Substitutions in a minibinder against a Niastella T9SS type A sorting domain-containing protein

Target, the T9SS type A sorting domain-containing protein from Niastella (possibly a single domain of it): MEKPSTTFHVEPQKVYDKQSNMLTWYVTESGIVNVWLQHGASESYKLTDINGRIINQGDLKDGRVMFTELERSIYTIHVNTAKGTIRKEIDIQ

Starting minibinder: NNLASQAGQLIDGDQAPENIDRFRRELRRRGIKREEALRRYRPVVPPEDREFFEWVVDIVAPQ

Co-folded model of the target and the binder:
């Protein structure tokens, strides 16, 4: 089902984690995971499953990437920026 | 609390998926489609945040 109907807040990051606020994700009703990097361009990314296995990787296009056909699970996206690697958990319910 | 305020929360917060989904639900409840959402609310969004706002509208607004 859609992730936004989850009772838990999807903000696991701390206040001091300013760089992770530059990376946003949203899962549509059709299950498409949309990712946006503020001021992003072609930064490299990796998507890992709960065991840390890389299930997808590549470069953002204009700061964006989409993933389809992911299973209902928790994933982590890792985006390599000039200021460091930003990591966010993506919860697909 | 109104739709303009929800657009502002998209920009100012950590841009959590919950805020994006709340905005989606309100657009649907009011029958506001993509073009109208952009026309009404893009101008009230600070210029530096308009690309993000357009991305949100493109992925959540009804056609």
């Amino acid at each position: 089902m859609e992730k936004p109907s989850t009772t838990f807040h999807v903000e696991p990051q701390k206040v001091y984690d300013k760089q992770s606020n530059m990376l946003t994700w949203y899962v549509t009703e059709s299950g498409i995971v949309n990712v946006w990097l503020q001021h992003g361009a072609s930064e490299s990314y990796k998507l890992t499953d709960i065991n840390g296995r890389i299930i997808n990787q590549g470069d953002l296009k204009d700061g964006r990437v989409m993933f389809t056909e992911l299973e209902r699970s928790i994933y982590t996206i890792h985006v390599n920026t000039a200021k460091g690697t930003i990591r966010k958990e993506i919860d697909i319910q | 609390n109104n739709l303009a305020s929800q657009a502002g929360q998209l920009i100012d917060g950590d841009q959590a998926p919950e805020n994006i989904d709340r905005f989606r639900r309100e657009l649907r409840r009011r029958g506001i489609k993509r073009e109208e959402a952009l026309r009404r609310y893009r101008p009230v969004v600070p210029p530096e945040d308009r690309e993000f706002f357009e991305w949100v509208v493109d992925i959540v607004a009804p056609q």

All structures and binding changes described here are computational predictions, and none has been confirmed by measurement.

Trial 1. The predicted binding of F52M is, in a word, worse than that of the starting design, which serves as the first baseline. Binder Phe52, in helix 4, packs against target Thr24 and Trp36, whereas the methionine variant cannot be placed on the target with confidence. Methionine is still hydrophobic, but its flexible chain is probably a poor replacement for a flat ring beside a tryptophan.

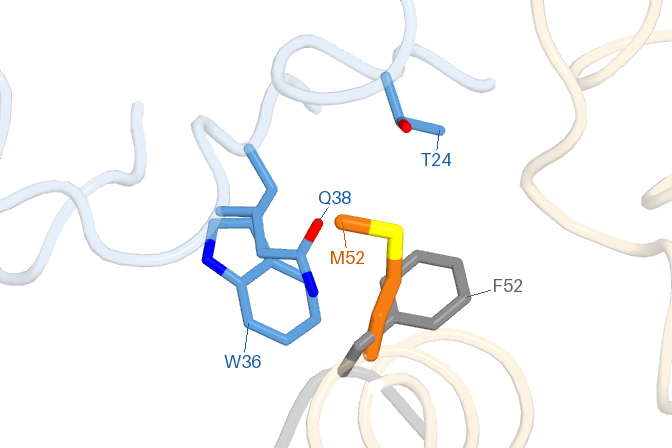
Close-up of F52M, with the old side chain in gray, the new one in orange, and target Thr24, Trp36 and Gln38 in blue. These views use one predicted model apiece and draw its polar contacts as dashes; the text follows the consensus of the predictions, so the two can differ.

Trial 2. With I59K, the predicted affinity of the binder for the target falls sharply. Binder Ile59, also in helix 4, rests against target Tyr26 and Asn34, and with lysine no reliable binding arrangement emerges. A likely cause is the exchange of a compact, branched hydrocarbon for a charged group that is costly to remove from water.

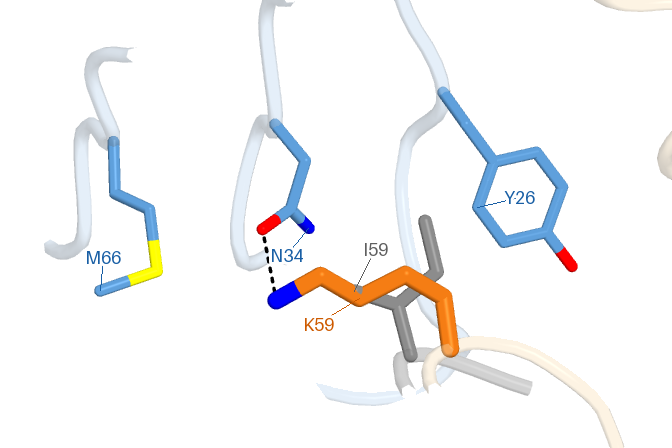
Close-up of I59K with target Tyr26, Asn34 and Met66.

Trial 3. For binding to the target, D21I is predicted to be strongly unfavorable. Binder Asp21, in helix 2, both hydrogen-bonds to target Tyr26 and packs against it, while the variant has no well-defined position on the target. Isoleucine cannot accept a hydrogen bond through its side chain, which suggests that the polar part of this contact matters.

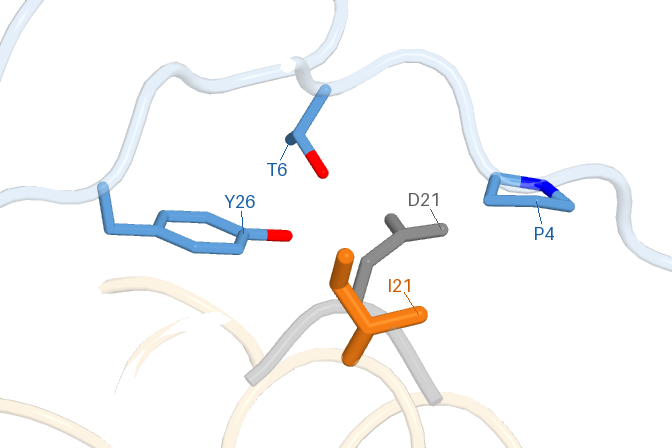
Close-up of D21I with target Pro4, Thr6 and Tyr26.

Trial 4. Carrying E51P, the binder is improved in predicted binding relative to the baseline. Binder Glu51, in helix 4, only grazes target Trp36 and Arg64. Proline packs against that tryptophan, and the binder shifts on the target. Proline rings often sit well on aromatic faces, which may explain the gain, although a more constrained backbone could also contribute. E51P is carried forward into the baseline.

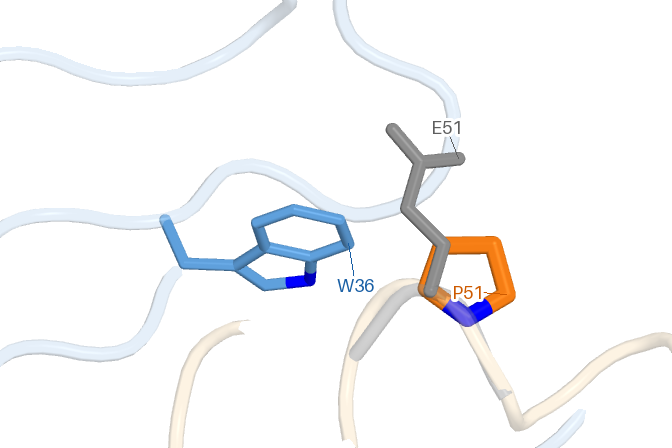
Close-up of E51P with target Trp36, the old binder superimposed on the new pose.

Trial 5. The predicted binding of F52N is, in short, far worse. In the baseline, binder Phe52 still lies against target Thr24 and Trp36, but asparagine leaves the placement of the binder uncertain. This small polar side chain presumably lacks both the ring and the hydrophobic surface needed to cover the patch.

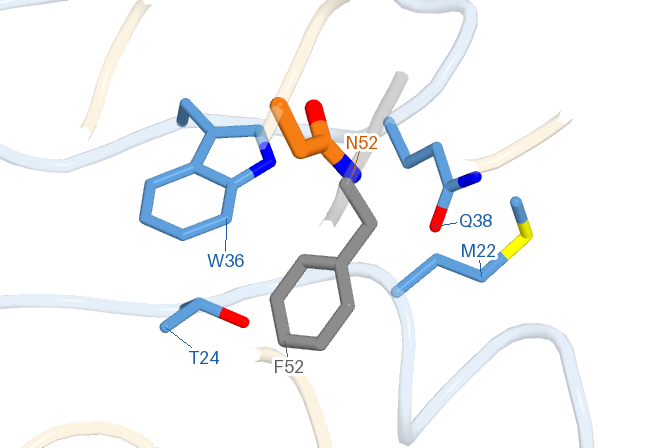
Close-up of F52N with target Met22, Thr24, Trp36 and Gln38.

Trial 6. With R24W, the computed affinity drops steeply. Binder Arg24, in helix 2, forms a hydrogen bond to target Tyr26 and a salt bridge with target Glu29. Tryptophan keeps neither, merely packing against the glutamate, and the binder changes position. A bulky neutral ring appears to be a poor partner for a carboxylate that previously met a positive charge.

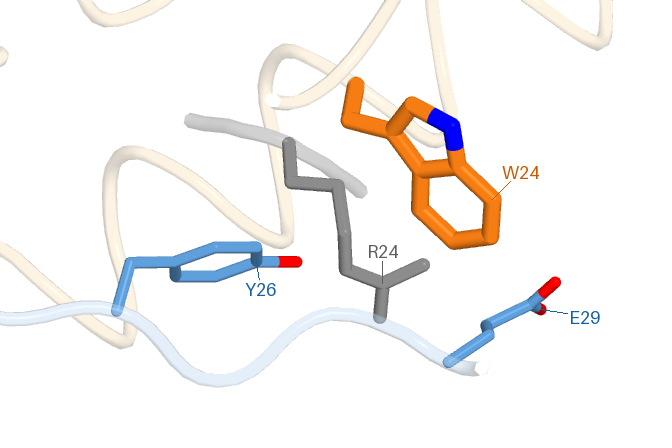
Close-up of R24W with target Tyr26 and Glu29.

Trial 7. Against this target, F52L is strongly unfavorable for modelled binding. The packing of binder Phe52 on target Thr24 and Trp36 gives way to a complex whose geometry cannot be trusted. Taken with the methionine and asparagine variants, leucine suggests that hydrophobicity alone is insufficient here, and that the size and flatness of the aromatic ring matter.

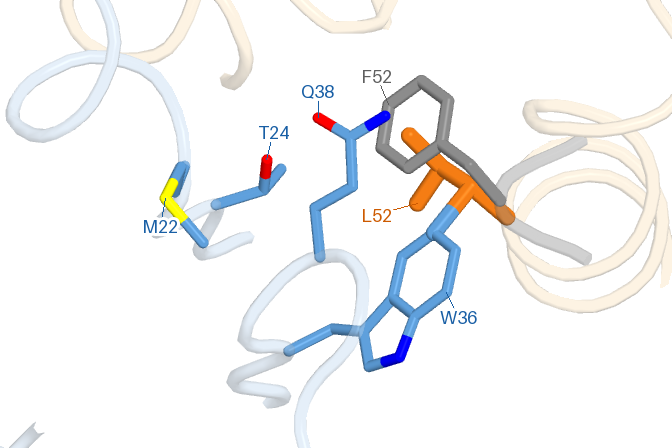
Close-up of F52L with target Met22, Thr24, Trp36 and Gln38.

Trial 8. Carrying Q15R, the binder is predicted to bind better than the baseline. Binder Gln15 lies in a loop and has no consistent contact with the target. Arginine forms a hydrogen bond to target Gln38, accompanied by a shift in the pose. Its greater length and hydrogen-donating tip plausibly let it engage a partner that glutamine misses. Q15R is retained, so the baseline becomes Q15R/E51P.

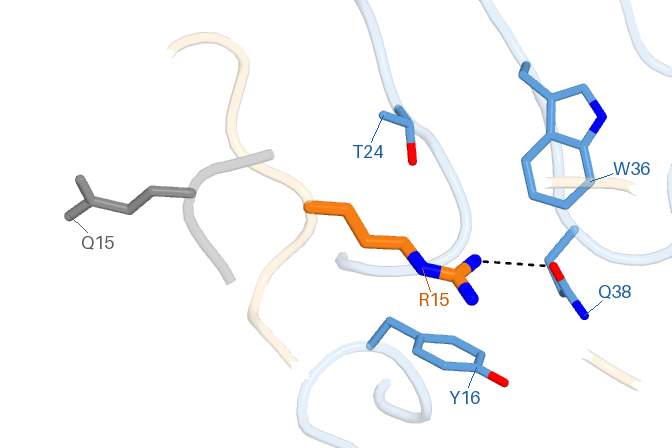
Close-up of Q15R with target Tyr16, Thr24, Trp36 and Gln38, the old binder superimposed on the new pose.

Trial 9. Summed up briefly, V60T is much worse in predicted binding. Binder Val60, in helix 4, packs against target Tyr26, whereas threonine makes no lasting contact. Binder Arg24 gains packing on the same tyrosine, but this does not compensate. Because threonine has nearly the shape of valine, with a hydroxyl in place of a methyl, the loss points to a need for nonpolar surface.

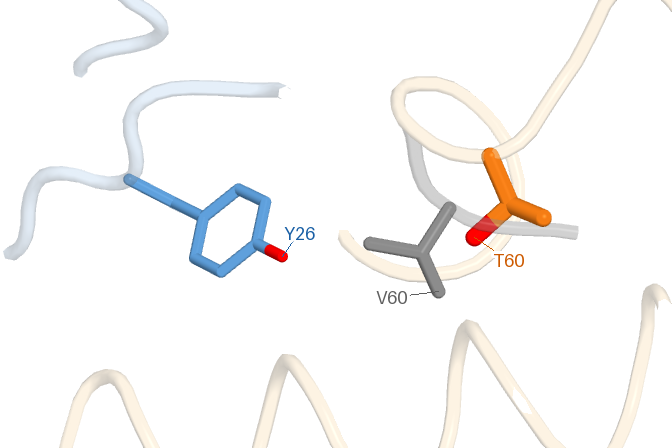
Close-up of V60T with target Tyr26.

Trial 10. With I59E, the expected affinity for the target falls a long way. Where binder Ile59 sits against target Tyr26 and Asn34, glutamate yields no dependable model of the complex. Both a positive and a negative side chain have now fared badly here, so the likely problem is the replacement of hydrophobic packing by a charge of either sign.

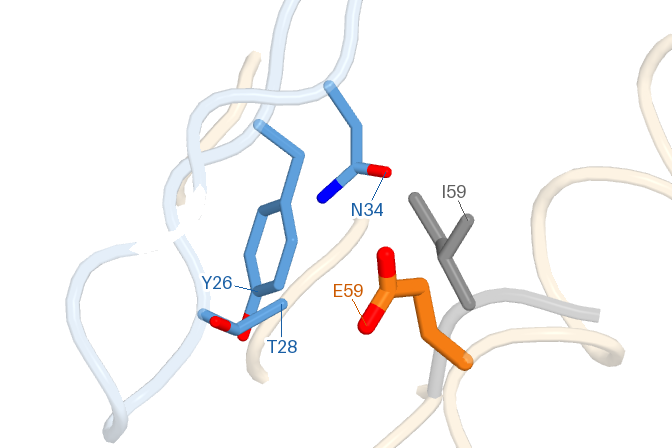
Close-up of I59E with target Tyr26, Thr28 and Asn34, the variant superimposed on the earlier design's pose.

Trial 11. For the interaction with the target, R15T is computed to be highly unfavorable. The hydrogen bond from binder Arg15 to target Gln38 is lost, and threonine instead packs against target Met22 and hydrogen-bonds to target Thr24. The shorter side chain thus finds other partners, but these apparently do not replace what arginine provides.

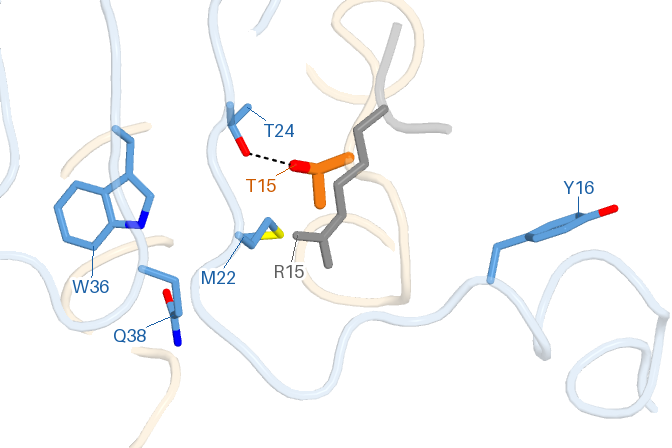
Close-up of R15T with target Tyr16, Met22, Thr24, Trp36 and Gln38.

Trial 12. The modelled binding of P17F is, in a word, worse. Binder Pro17, in helix 2, lies against target Trp25, and phenylalanine extends this packing to target Tyr26 and Val27. However, the binder moves, and its Arg15 loses the hydrogen bond to target Gln38. The larger ring may gain local contact at the expense of the fit elsewhere.

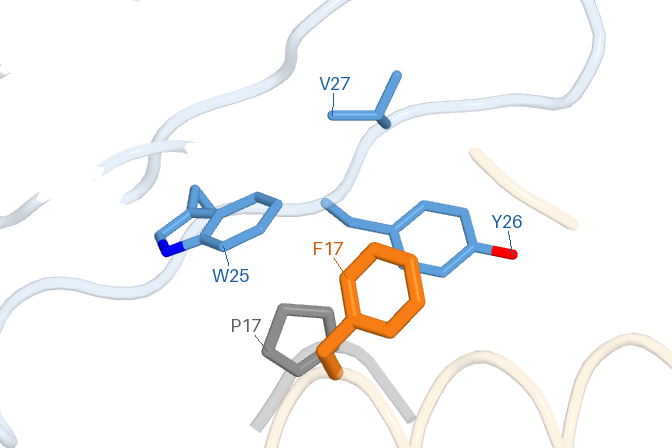
Close-up of P17F with target Trp25, Tyr26 and Val27.

Trial 13. With R15V, the predicted affinity declines severely. Valine in the binder loop packs against target Thr24, and the hydrogen bond that arginine makes to target Gln38 disappears. Valine is short and has no polar group in its side chain, so the result is consistent with a need for both reach and hydrogen bonding.

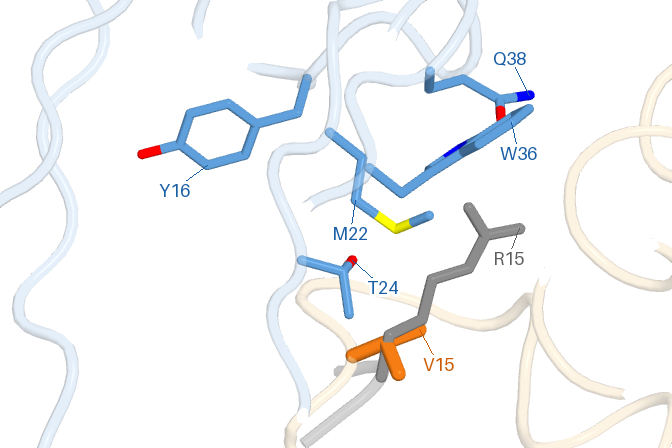
Close-up of R15V with target Tyr16, Met22, Thr24, Trp36 and Gln38.

Trial 14. Made this time on the Q15R/E51P baseline, D21I is again strongly unfavorable for predicted binding. Binder Asp21 still hydrogen-bonds to and packs against target Tyr26 in this baseline, and isoleucine once more leaves the binding mode unresolved. The gains at binder positions 15 and 51 do not seem to make the aspartate dispensable.

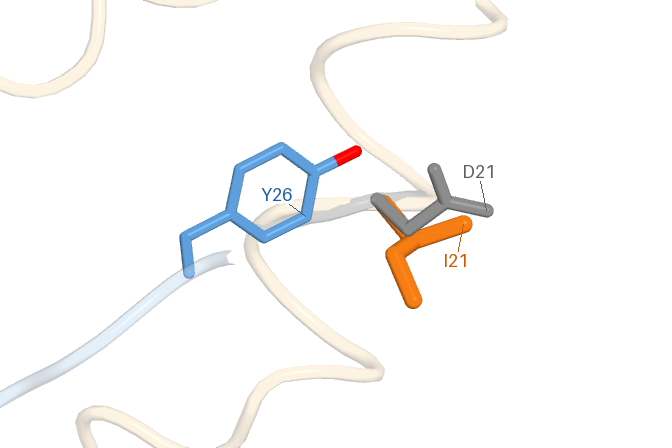
Close-up of D21I with target Tyr26, the variant superimposed on the earlier design's pose.

Trial 15. Carrying R24F, the binder is impaired in computed binding relative to the baseline. Phenylalanine packs against target Glu29 but lacks the salt bridge to it and the hydrogen bond to target Tyr26, both made by binder Arg24. Their loss probably accounts for the decline. The penalty is smaller than with tryptophan on the earlier baseline, a difference the contacts alone do not explain.

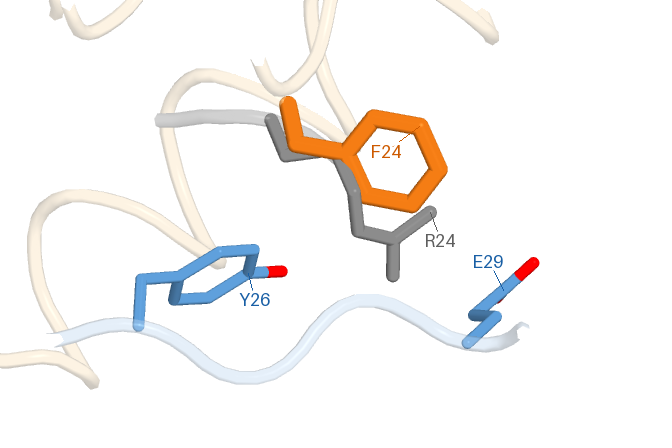
Close-up of R24F with target Tyr26 and Glu29.

Trial 16. The expected binding of D21L is, put simply, far worse. With leucine in place of binder Asp21, the side chain can no longer hydrogen-bond to target Tyr26, and no convincing bound structure is obtained. Leucine generally suits a helix better than isoleucine does, so their shared result implicates the missing carboxylate more than side-chain branching.

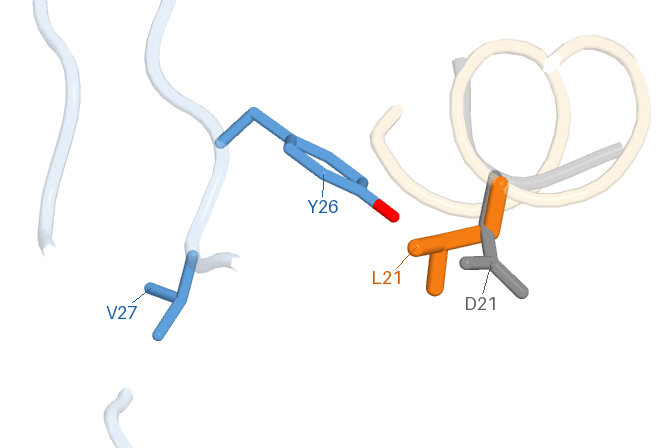
Close-up of D21L with target Tyr26 and Val27, the variant superimposed on the earlier design's pose.

Trial 17. With R15L, the modelled affinity falls sharply. Leucine packs against target Met22 and Thr24 and makes a backbone hydrogen bond to the latter. The arginine's bond to target Gln38 is gone, and binder Phe52 also loses its packing on target Thr24. Threonine, valine and leucine all exchange target Gln38 for target Thr24 as a partner, which appears to be a poor trade.

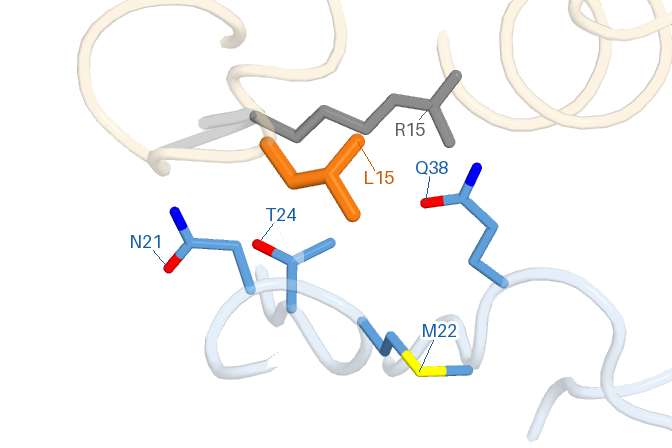
Close-up of R15L with target Asn21, Met22, Thr24 and Gln38, the old binder superimposed on the new pose.

Trial 18. Against this target, R24K has essentially no effect on predicted binding. Lysine preserves both the hydrogen bond to target Tyr26 and the salt bridge with target Glu29. Set beside the aromatic variants, this suggests that binder position 24 needs a long, positively charged hydrogen-bond donor, and that either basic residue will serve. The baseline keeps arginine.

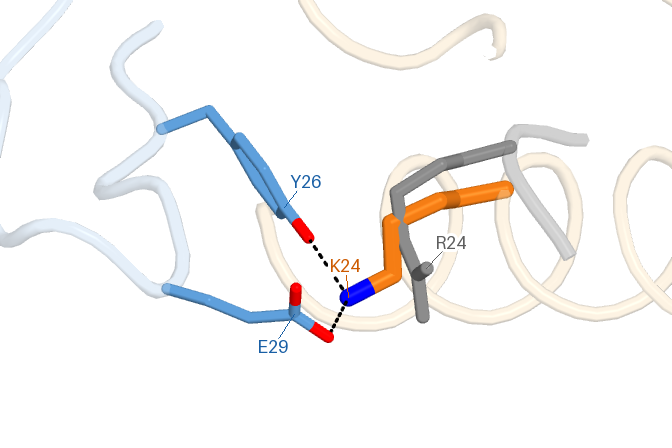
Close-up of R24K with target Tyr26 and Glu29.

Trial 19. Carrying D49N, the binder is greatly impaired in predicted binding relative to the baseline. Binder Asp49, in helix 4, has no persistent contact with the target, yet the asparagine variant cannot be positioned reliably. The contacts do not explain this result. The negative charge might support the binder's own structure or act on the target at longer range, but both ideas are conjecture.

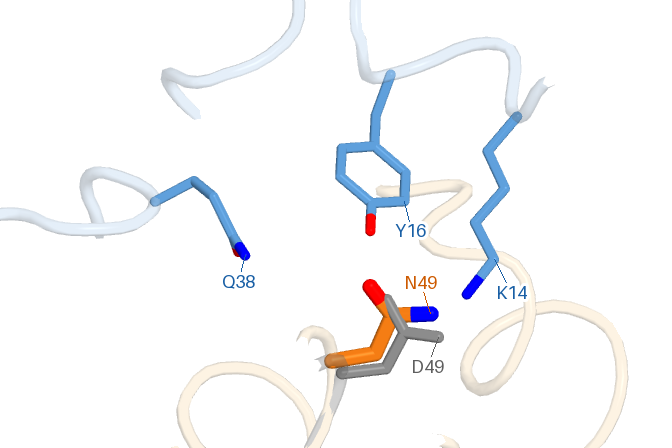
Close-up of D49N with target Lys14, Tyr16 and Gln38, the variant superimposed on the earlier design's pose.

The best design overall is Q15R/E51P, which has a confidently modelled interface and is predicted to bind far better than the starting design.

Final minibinder: NNLASQAGQLIDGDRAPENIDRFRRELRRRGIKREEALRRYRPVVPPEDRPFFEWVVDIVAPQ

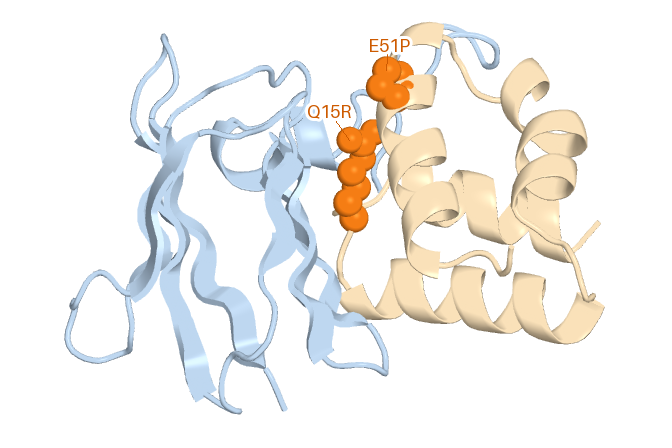
The whole final complex, with the target in pale blue, the binder in pale orange, and the side chains changed by Q15R/E51P as orange spheres.

The predictions favor a binder that covers the aromatic residues of the target's strands with well-fitted nonpolar side chains. In binder helix 4, this means phenylalanine at position 52 against target Thr24 and Trp36, proline at position 51 against the same tryptophan, and isoleucine and valine at positions 59 and 60 against target Tyr26. Binder Trp55 spans target Thr24, Trp25, Asn34, Val35, Trp36 and Arg64, and binder Ile20 in helix 2 adds packing on target Tyr26. Neither is varied in these trials, so their importance is inferred from the structure alone.

Around this packing, the predictions favor specific polar partners: arginine at binder position 15 for target Gln38, aspartate at position 21 for target Tyr26, and arginine or lysine at position 24 for target Tyr26 and Glu29. The final model also has untested salt bridges from binder Arg28 to target Glu29 and from binder Asp58 to target Arg64. Binder Pro17, on target Trp25, is preferred to the larger phenylalanine, and binder Asp49 to its neutral amide.

The changes to avoid in the binder, according to the predictions, are charge at position 59, polarity at 60, loss of the aromatic ring at 52, aliphatic residues at 21, aromatic residues at 24, and short or aliphatic residues at 15. Added packing is disfavored wherever these trials gain it at the cost of an existing hydrogen bond or salt bridge to the target.